Client: The target is the bacterial UPF0235 protein DD435_01535: MNLPATLFPTGIRLAVRLQPRASRNGIDGLIGEGKDCRLKLRLTAPPVDNAANQACREFLAKNFKIAKSQVEITGGEKSRDKVFFLQGQPELLLQRLEELLD

The starting minibinder is: LQFPLFFRKGSGKNYGEGLRIYLKLLIRVLKAIKGKSVDELRKIHKEFVKEVDKIKSKEISEEDKKDIKEQLKDFFEEYIKEKENQ

Predicted starting complex, target first:
């Protein structure tokens, strides 16, 4: 299994799988194998594209301790399998990811 | 600079010691290479290879250590090549 992240000089690209309409927000760890590895998110937001995407951005910003403006959806706007770019120092972002997977 | 990260463990919430050791190693590598010259990068690469050989964990076999060292080699070669092209 791989991690759901790809490193860039200015941040990371993070692959996620969204389970909407959850009872509460949370991270369920990693799912999938190889290049299909994703961070599984549970969010209370309804499965409406814009609302789900905004909820993901807010949740990721909060948990990675960056501003919402530093989180951009780069793929899967209409899918439960989404890709975000998180702007920041990649070593700090990976440290946050490691803490979230603890 | 684009590196797909990988590890051999399966999916689930309870990730093993091996994944944590690998993530912490990678974070330390990324911190250590900032602002370094090519000569410094080659020295840093050798130092991390020695660290990998000294890992003591039930979840990281000698075969895993060989794989990690190969990944470090590929990472440092690519990073140095990109630095020389800038």
């Amino acid at each position: 299994m791989n991690l759901p992240a790809t490193l860039f000089p200015t941040g990371i690209r993070l692959a996620v799988r969204l389970q909407p309409r959850a009872s509460r927000n949370g991270i369920d760890g990693l799912i999938g194998e190889g290049k299909d590895c994703r961070l599984k998110l549970r969010l209370t937001a309804p499965p409406v594209d814009n609302a789900a995407n905004q909820a993901c951005r807010e949740f990721l910003a909060k948990n990675f301790k960056i501003a919402k403006s530093q989180v951009e959806i780069t793929g899967g706007e209409k899918s439960r399998d989404k890709v975000f770019f998180l702007q920041g120092q990649p070593e700090l972002l990976l440290q946050r990811l490691e803490e979230l997977l603890d | 600079l684009q590196f797909p990260l990988f590890f051999r463990k399966g999916s689930g919430k309870n990730y093993g010691e091996g994944l944590r050791i690998y993530l912490k190693l990678l974070i330390r590598v990324l911190k250590a290479i900032k602002g370094k010259s090519v000569d410094e990068l080659r020295k840093i690469h050798k130092e991390f290879v020695k660290e990998v050989d000294k890992i003591k964990s039930k979840e990281i076999s000698e075969e895993d250590k060989k794989d990690i060292k190969e990944q470090l080699k590929d990472f440092f070669e690519e990073y140095i090549k990109e630095k020389e092209n800038q």

Consultant: Every structure and every effect on binding here is a computed prediction, not a measurement.

Client: What does K9L do in the binder's N-terminal loop?

Consultant: Lys9 has no stable contact with the target. The calculation is indifferent to the mutation, so the starting design remains the template. Leucine reaches the target's Met1, apparently too small a gain to matter.

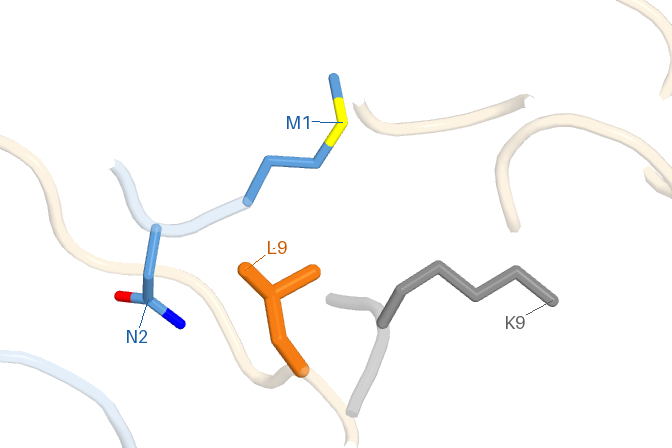
K9L near the target's Met1 and Asn2, with the old side chain gray, the new one orange and target residues blue. These views use one predicted model apiece and draw its polar contacts as dashes; the discussion ignores those that don't recur across predictions.

Client: What about L23F in helix 1?

Consultant: Leu23 rests against the target's Leu3 and Glu98. Phenylalanine is neither favored nor disfavored, and is not kept. The ring adds target Leu94, Leu97 and Leu101, but binder Tyr15 loses a contact, perhaps offsetting the gain.

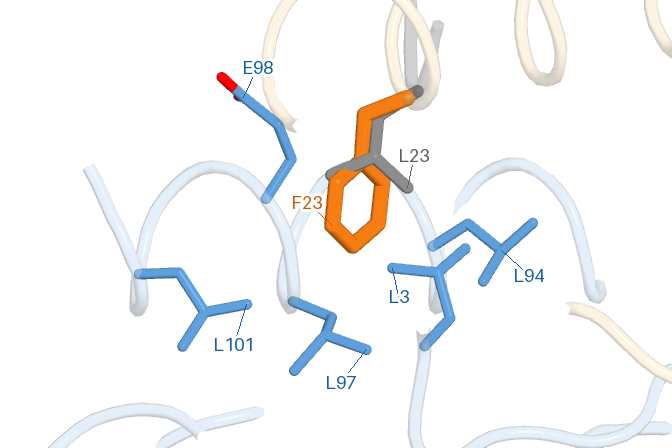
L23F with the target's Leu3, Leu94, Leu97, Glu98 and Leu101.

Client: And F3L, Y15T, R20K and I27L together?

Consultant: Phe3 grazes the target's Leu7, Tyr15 hydrogen-bonds to its Leu30 backbone, Arg20 pairs with its Asp102, and Ile27 covers its Leu94 and Gln95. The calculation disfavors the set, which is dropped. No reliable binding arrangement emerges, and no single mutation can be blamed.

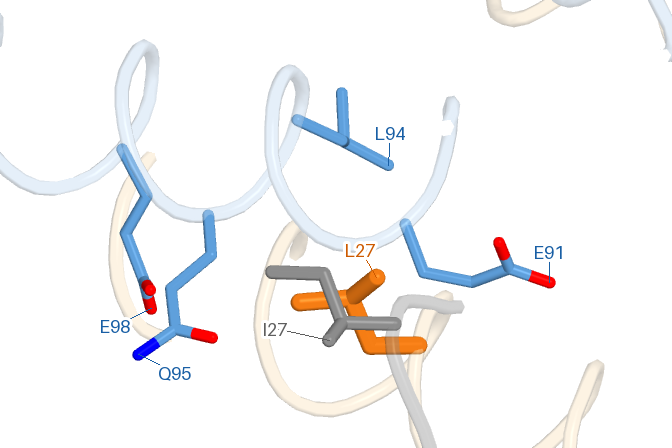
I27L with the target's Glu91, Leu94, Gln95 and Glu98.

Client: How does K34W fare?

Consultant: Lys34, in the loop after helix 1, forms a salt bridge with the target's Glu91. The prediction hardly moves, and the template stays. Tryptophan finds no lasting partner, suggesting that the bridge is dispensable.

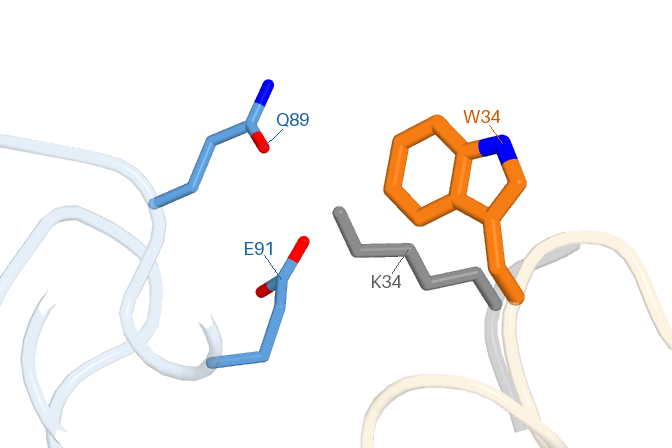
K34W with the target's Gln89 and Glu91.

Client: What if a round combines L5M, R20H, L23M and I27N?

Consultant: Leu5 and Leu23 both touch the target's Leu3, while Arg20 and Ile27 meet its Asp102 and Leu94. This combination is disfavored and discarded. The binder cannot be placed with certainty, possibly because so many contacts change at once.

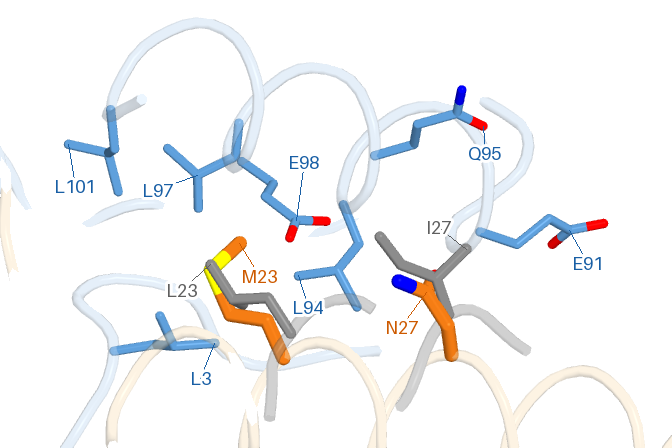
L23M and I27N near the target's Leu3, Leu94, Gln95 and Glu98.

Client: And L5I, N14G, R20Q and Y79L?

Consultant: Leu5 touches the target's Leu3 and Arg20 bridges to its Asp102; Asn14 and Tyr79, in helices 1 and 3, have no regular partners. The calculation calls it even, leaving the template unchanged. Ile5 adds target Leu7 while Gln20 gives up the bridge, so the effects may cancel.

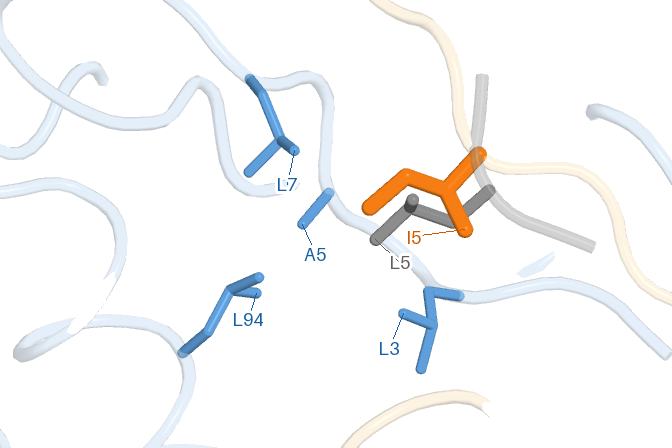
L5I with the target's Leu3, Ala5, Leu7 and Leu94.

Client: What happens with Q2E?

Consultant: Gln2, in the N-terminal loop, lies against the target's Thr6. The mutation is strongly favored by the calculation and becomes the template. Glu2 keeps that contact, adds target Phe8 and forms a salt bridge with target Arg13. Binder Phe3 and Leu5 gain backbone hydrogen bonds to target Leu7 and Ala5, so the charge pair probably anchors the loop alongside the target's strand.

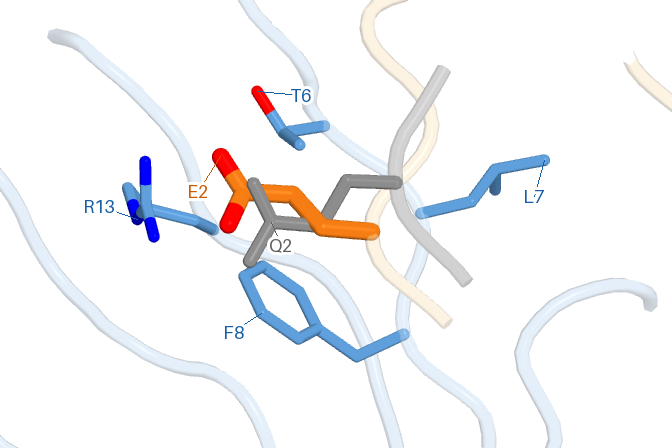
Q2E with the target's Thr6, Leu7, Phe8 and Arg13.

Client: How about I27T?

Consultant: Ile27 sits on the target's helix at Leu94 and Gln95. The calculation disfavors threonine, so isoleucine stays. The smaller, more polar side chain only skims those residues, and binder Leu5 loses Leu94 too, suggesting a looser hydrophobic cluster.

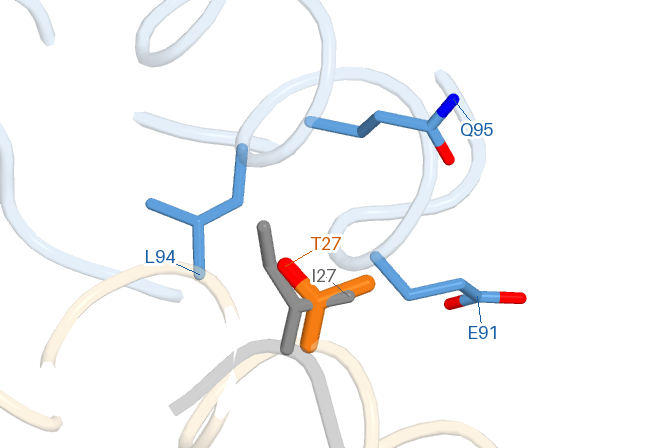
I27T with the target's Glu91, Leu94 and Gln95.

Client: And F6I with I27K?

Consultant: Phe6, in the N-terminal loop, contacts the target's Asn2, and Ile27 its Leu94 and Gln95. The pair is disfavored and set aside. Lys27 bridges to target Glu98, but the binder shifts and its Glu2 loses target Thr6 and Phe8. The new bridge seems poor compensation.

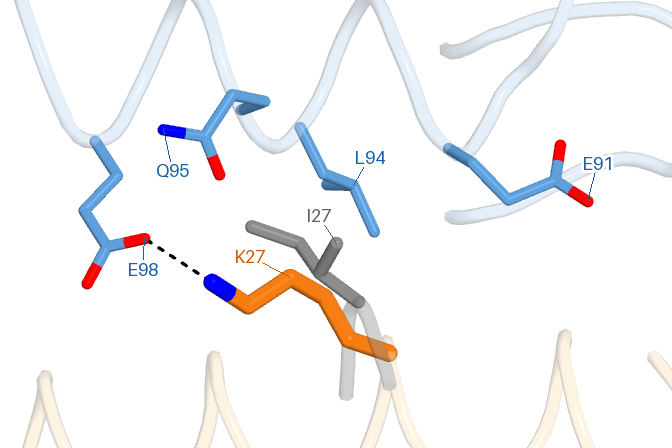
I27K with the target's Glu91, Leu94, Gln95 and Glu98.

Client: What does K24R change?

Consultant: Lys24, in helix 1, only brushes the target's Glu98. Arginine is favored by the calculation and joins the template. It forms salt bridges with both Glu98 and Asp102 of the target, probably because its long reach and broad charged group suit this acidic patch.

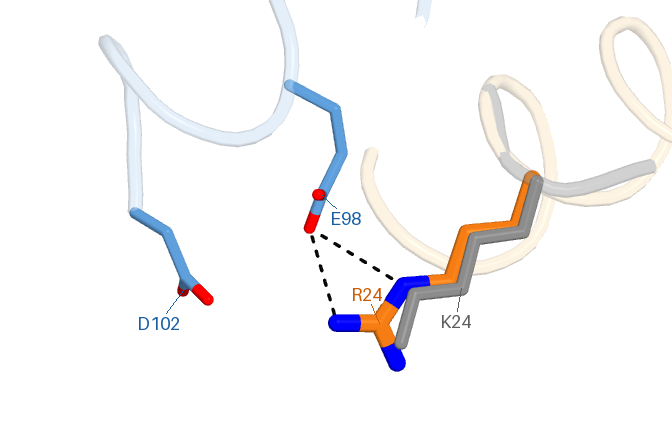
K24R with the target's Glu98 and Asp102.

Client: What about F6V?

Consultant: Phe6 now lightly touches the target's Met1 and Asn2. Valine is disfavored and not kept. It grazes only Asn2, and neighboring binder Leu5 loses its hold on target Leu3 and Ala5, so the cost may lie in how the loop sits.

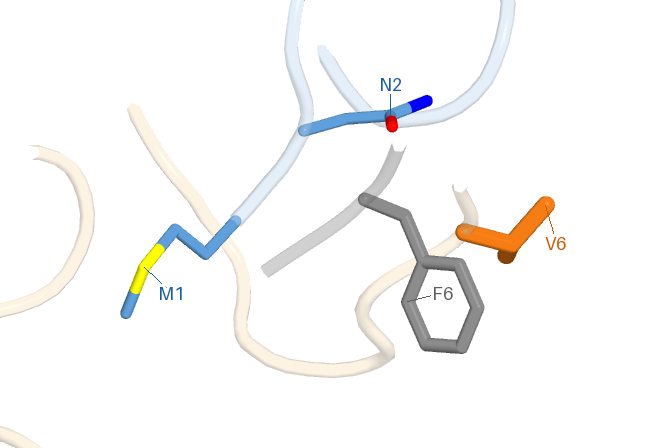
F6V with the target's Met1 and Asn2.

Client: And R20K alone?

Consultant: Arg20 forms a salt bridge with the target's Asp102. The calculation disfavors the swap, and the template stands. Lysine keeps the bridge; binder Tyr15 loses Asp102, but the contacts offer no clear explanation.

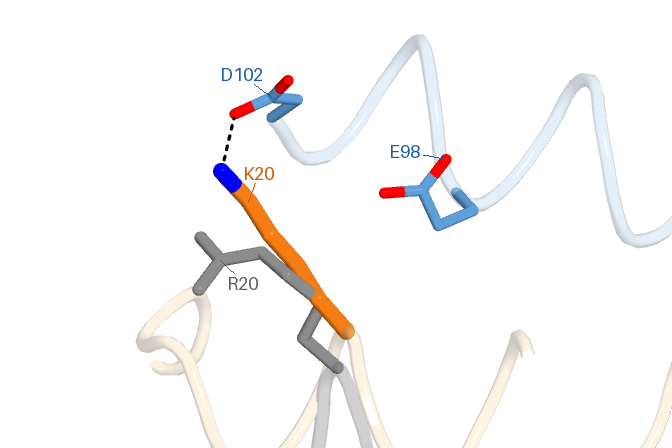
R20K with the target's Glu98 and Asp102.

Client: Suppose R20K comes with F6S, G16I and K54N?

Consultant: Besides Arg20's bridge, only Phe6's light contact with the target's N-terminus is involved; Gly16 in helix 1 and Lys54 in helix 2 have no stable partners. The calculation favors this set, and all four enter the template. Ile16, Lys20 and the unchanged Leu19 gather around the target's Leu101, while Ser6 stays peripheral and Asn54 unengaged. Covering that leucine plausibly helps, though no mutation can take sole credit.

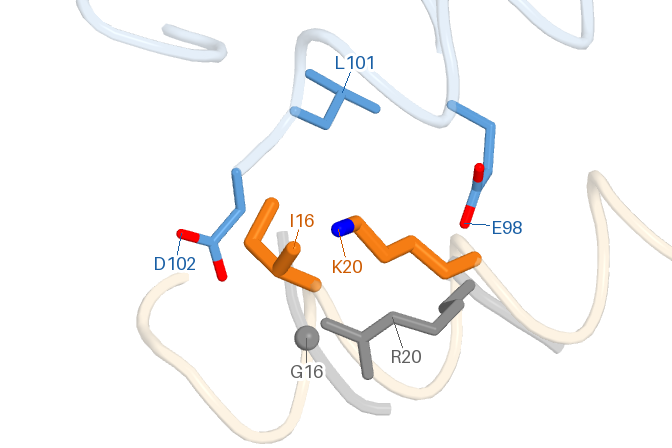
R20K and G16I with the target's Glu98, Leu101 and Asp102.

Client: What does F75M do in helix 3?

Consultant: Phe75 just reaches the target's Leu7. The result is a draw, so the template is retained. Methionine loses that contact and binder Phe3 picks it up, perhaps compensating, although the Glu2 salt bridge also disappears.

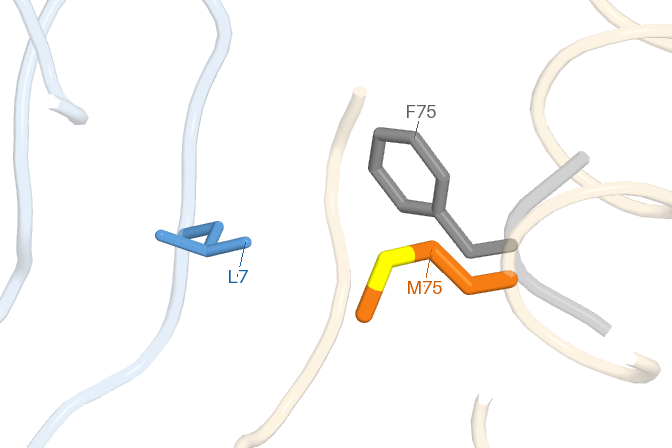
F75M with the target's Leu7.

Client: And I27T on this template?

Consultant: Ile27 still covers the target's Leu94 and Gln95. This time threonine is neither favored nor disfavored, and it is not adopted. It contacts target Glu91 instead, while binder Leu5 and Phe7 gain backbone hydrogen bonds. Support elsewhere may make position 27 less critical.

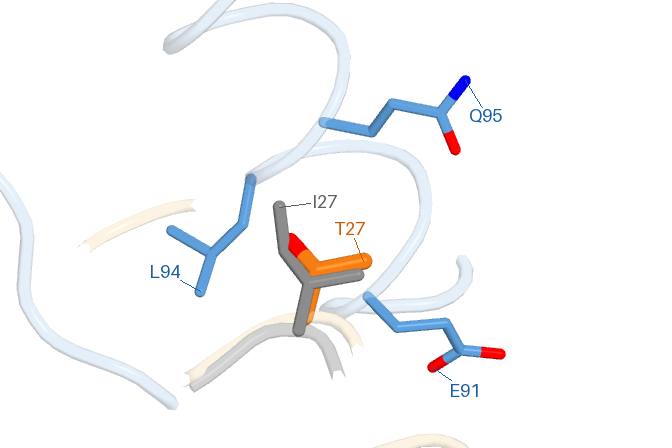
I27T with the target's Glu91, Leu94 and Gln95.

Client: How do P4Q and D74A fare?

Consultant: Pro4, in the N-terminal loop, lies against the target's Met1 and Thr6; Asp74, in helix 3, has no lasting contact. The pair is favored by the calculation and forms the new template. Gln4 hydrogen-bonds to the target's Thr6 and Leu3 backbone, and binder Leu5 and Phe7 now pair with the backbone of target Leu3 and Met1. Glutamine donates hydrogen bonds that proline cannot, a likely contribution, though D74A is not tested separately.

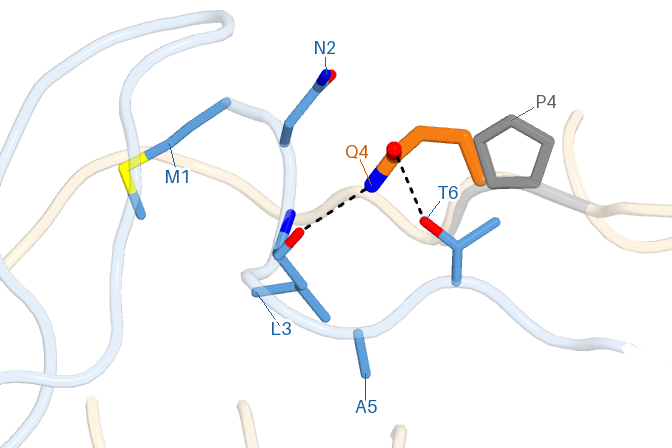
P4Q with the target's Met1, Asn2, Leu3, Ala5 and Thr6.

Client: What about E2N, L5I, L19G and K20Q?

Consultant: Glu2 pairs with the target's Arg13, and Lys20 with its Glu98 and Asp102. Leu5 and Leu19 share its Leu3, also reaching its Leu94 and Leu101 respectively. The calculation strongly disfavors the set, which is dropped. The binder moves, Asn2 and Ile5 disengage, and neither new residue at 2 or 20 forms a salt bridge. Removing charged and hydrophobic anchors together probably explains it.

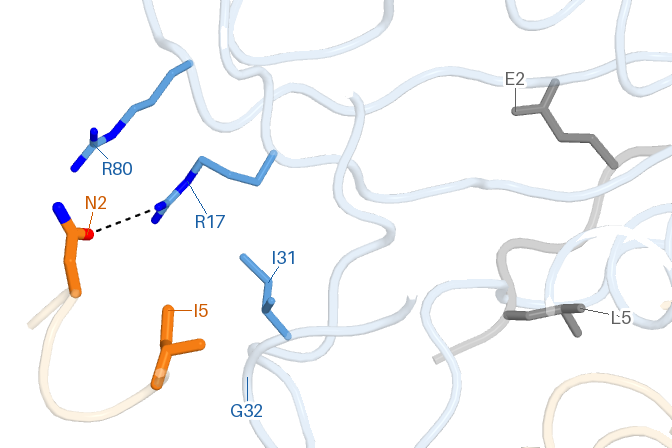
L5I and E2N, with the old binder laid onto the new pose, near the target's Arg17, Ile31, Gly32 and Arg80.

Client: And L19I by itself?

Consultant: Leu19, in helix 1, spans the target's Leu3 and Leu101. Isoleucine is heavily disfavored, so leucine stays. Ile19 trades Leu101 for target Met1 and Leu30, while binder Glu2 and Gln4 lose contacts. Branching nearer the backbone may disturb the fit of both helix and loop.

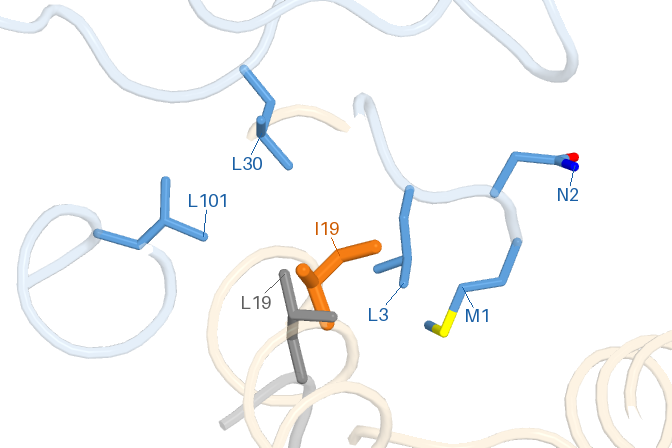
L19I with the target's Met1, Asn2, Leu3, Leu30 and Leu101.

Client: What do L1Y, L5V, L23K and L26I give?

Consultant: Leu1 skims the target's Leu7 to Pro9, Leu5 nestles among its Leu3, Ala5, Leu7 and Leu94, Leu23 meets its Glu98, and Leu26 brushes its Leu94. The set is disfavored by a wide margin and discarded. No dependable complex is predicted; shrinking Leu5 while putting a charge beside the hydrophobic patch could be responsible.

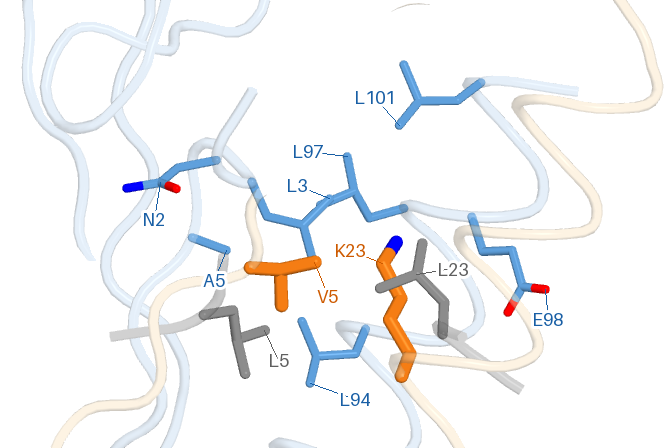
L5V and L23K near the target's Leu3, Ala5, Leu94, Glu98 and Leu101.

Client: Which design comes out best overall?

Consultant: The template carrying Q2E, P4Q, F6S, G16I, R20K, K24R, K54N and D74A is strongly favored over the start, with a confidently predicted interface. Its sequence is: LEFQLSFRKGSGKNYIEGLKIYLRLLIRVLKAIKGKSVDELRKIHKEFVKEVDNIKSKEISEEDKKDIKEQLKAFFEEYIKEKENQ

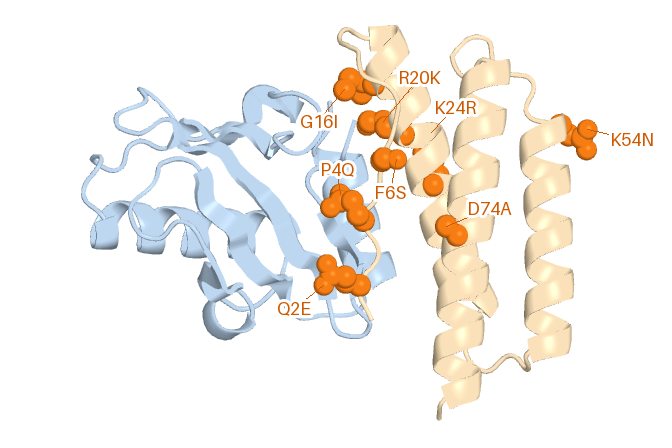
The final complex, with the target pale blue, the binder pale orange and side chains that differ from the start as orange spheres.

Client: So what does this target want from a binder?

Consultant: The predictions favor an extended loop whose backbone, at binder positions 3, 5 and 7, pairs with the target's N-terminal segment. Glutamate at 2, facing target Arg13, gives the largest isolated gain, and glutamine at 4 adds hydrogen bonds.

They also favor binder Leu5, Ile16, Leu19 and Ile27 covering the target's Leu3, Leu94 and Leu101, with positive side chains at 20 and 24 facing its Glu98 and Asp102. Arginine is preferred at 24, while lysine at 20 is favored only in combination.

They argue against isoleucine at 19, valine at 6 and replacing several anchors at once, and threonine at 27 is at best neutral. Extra hydrophobic contact at 9, 23 or 34 brings no predicted benefit.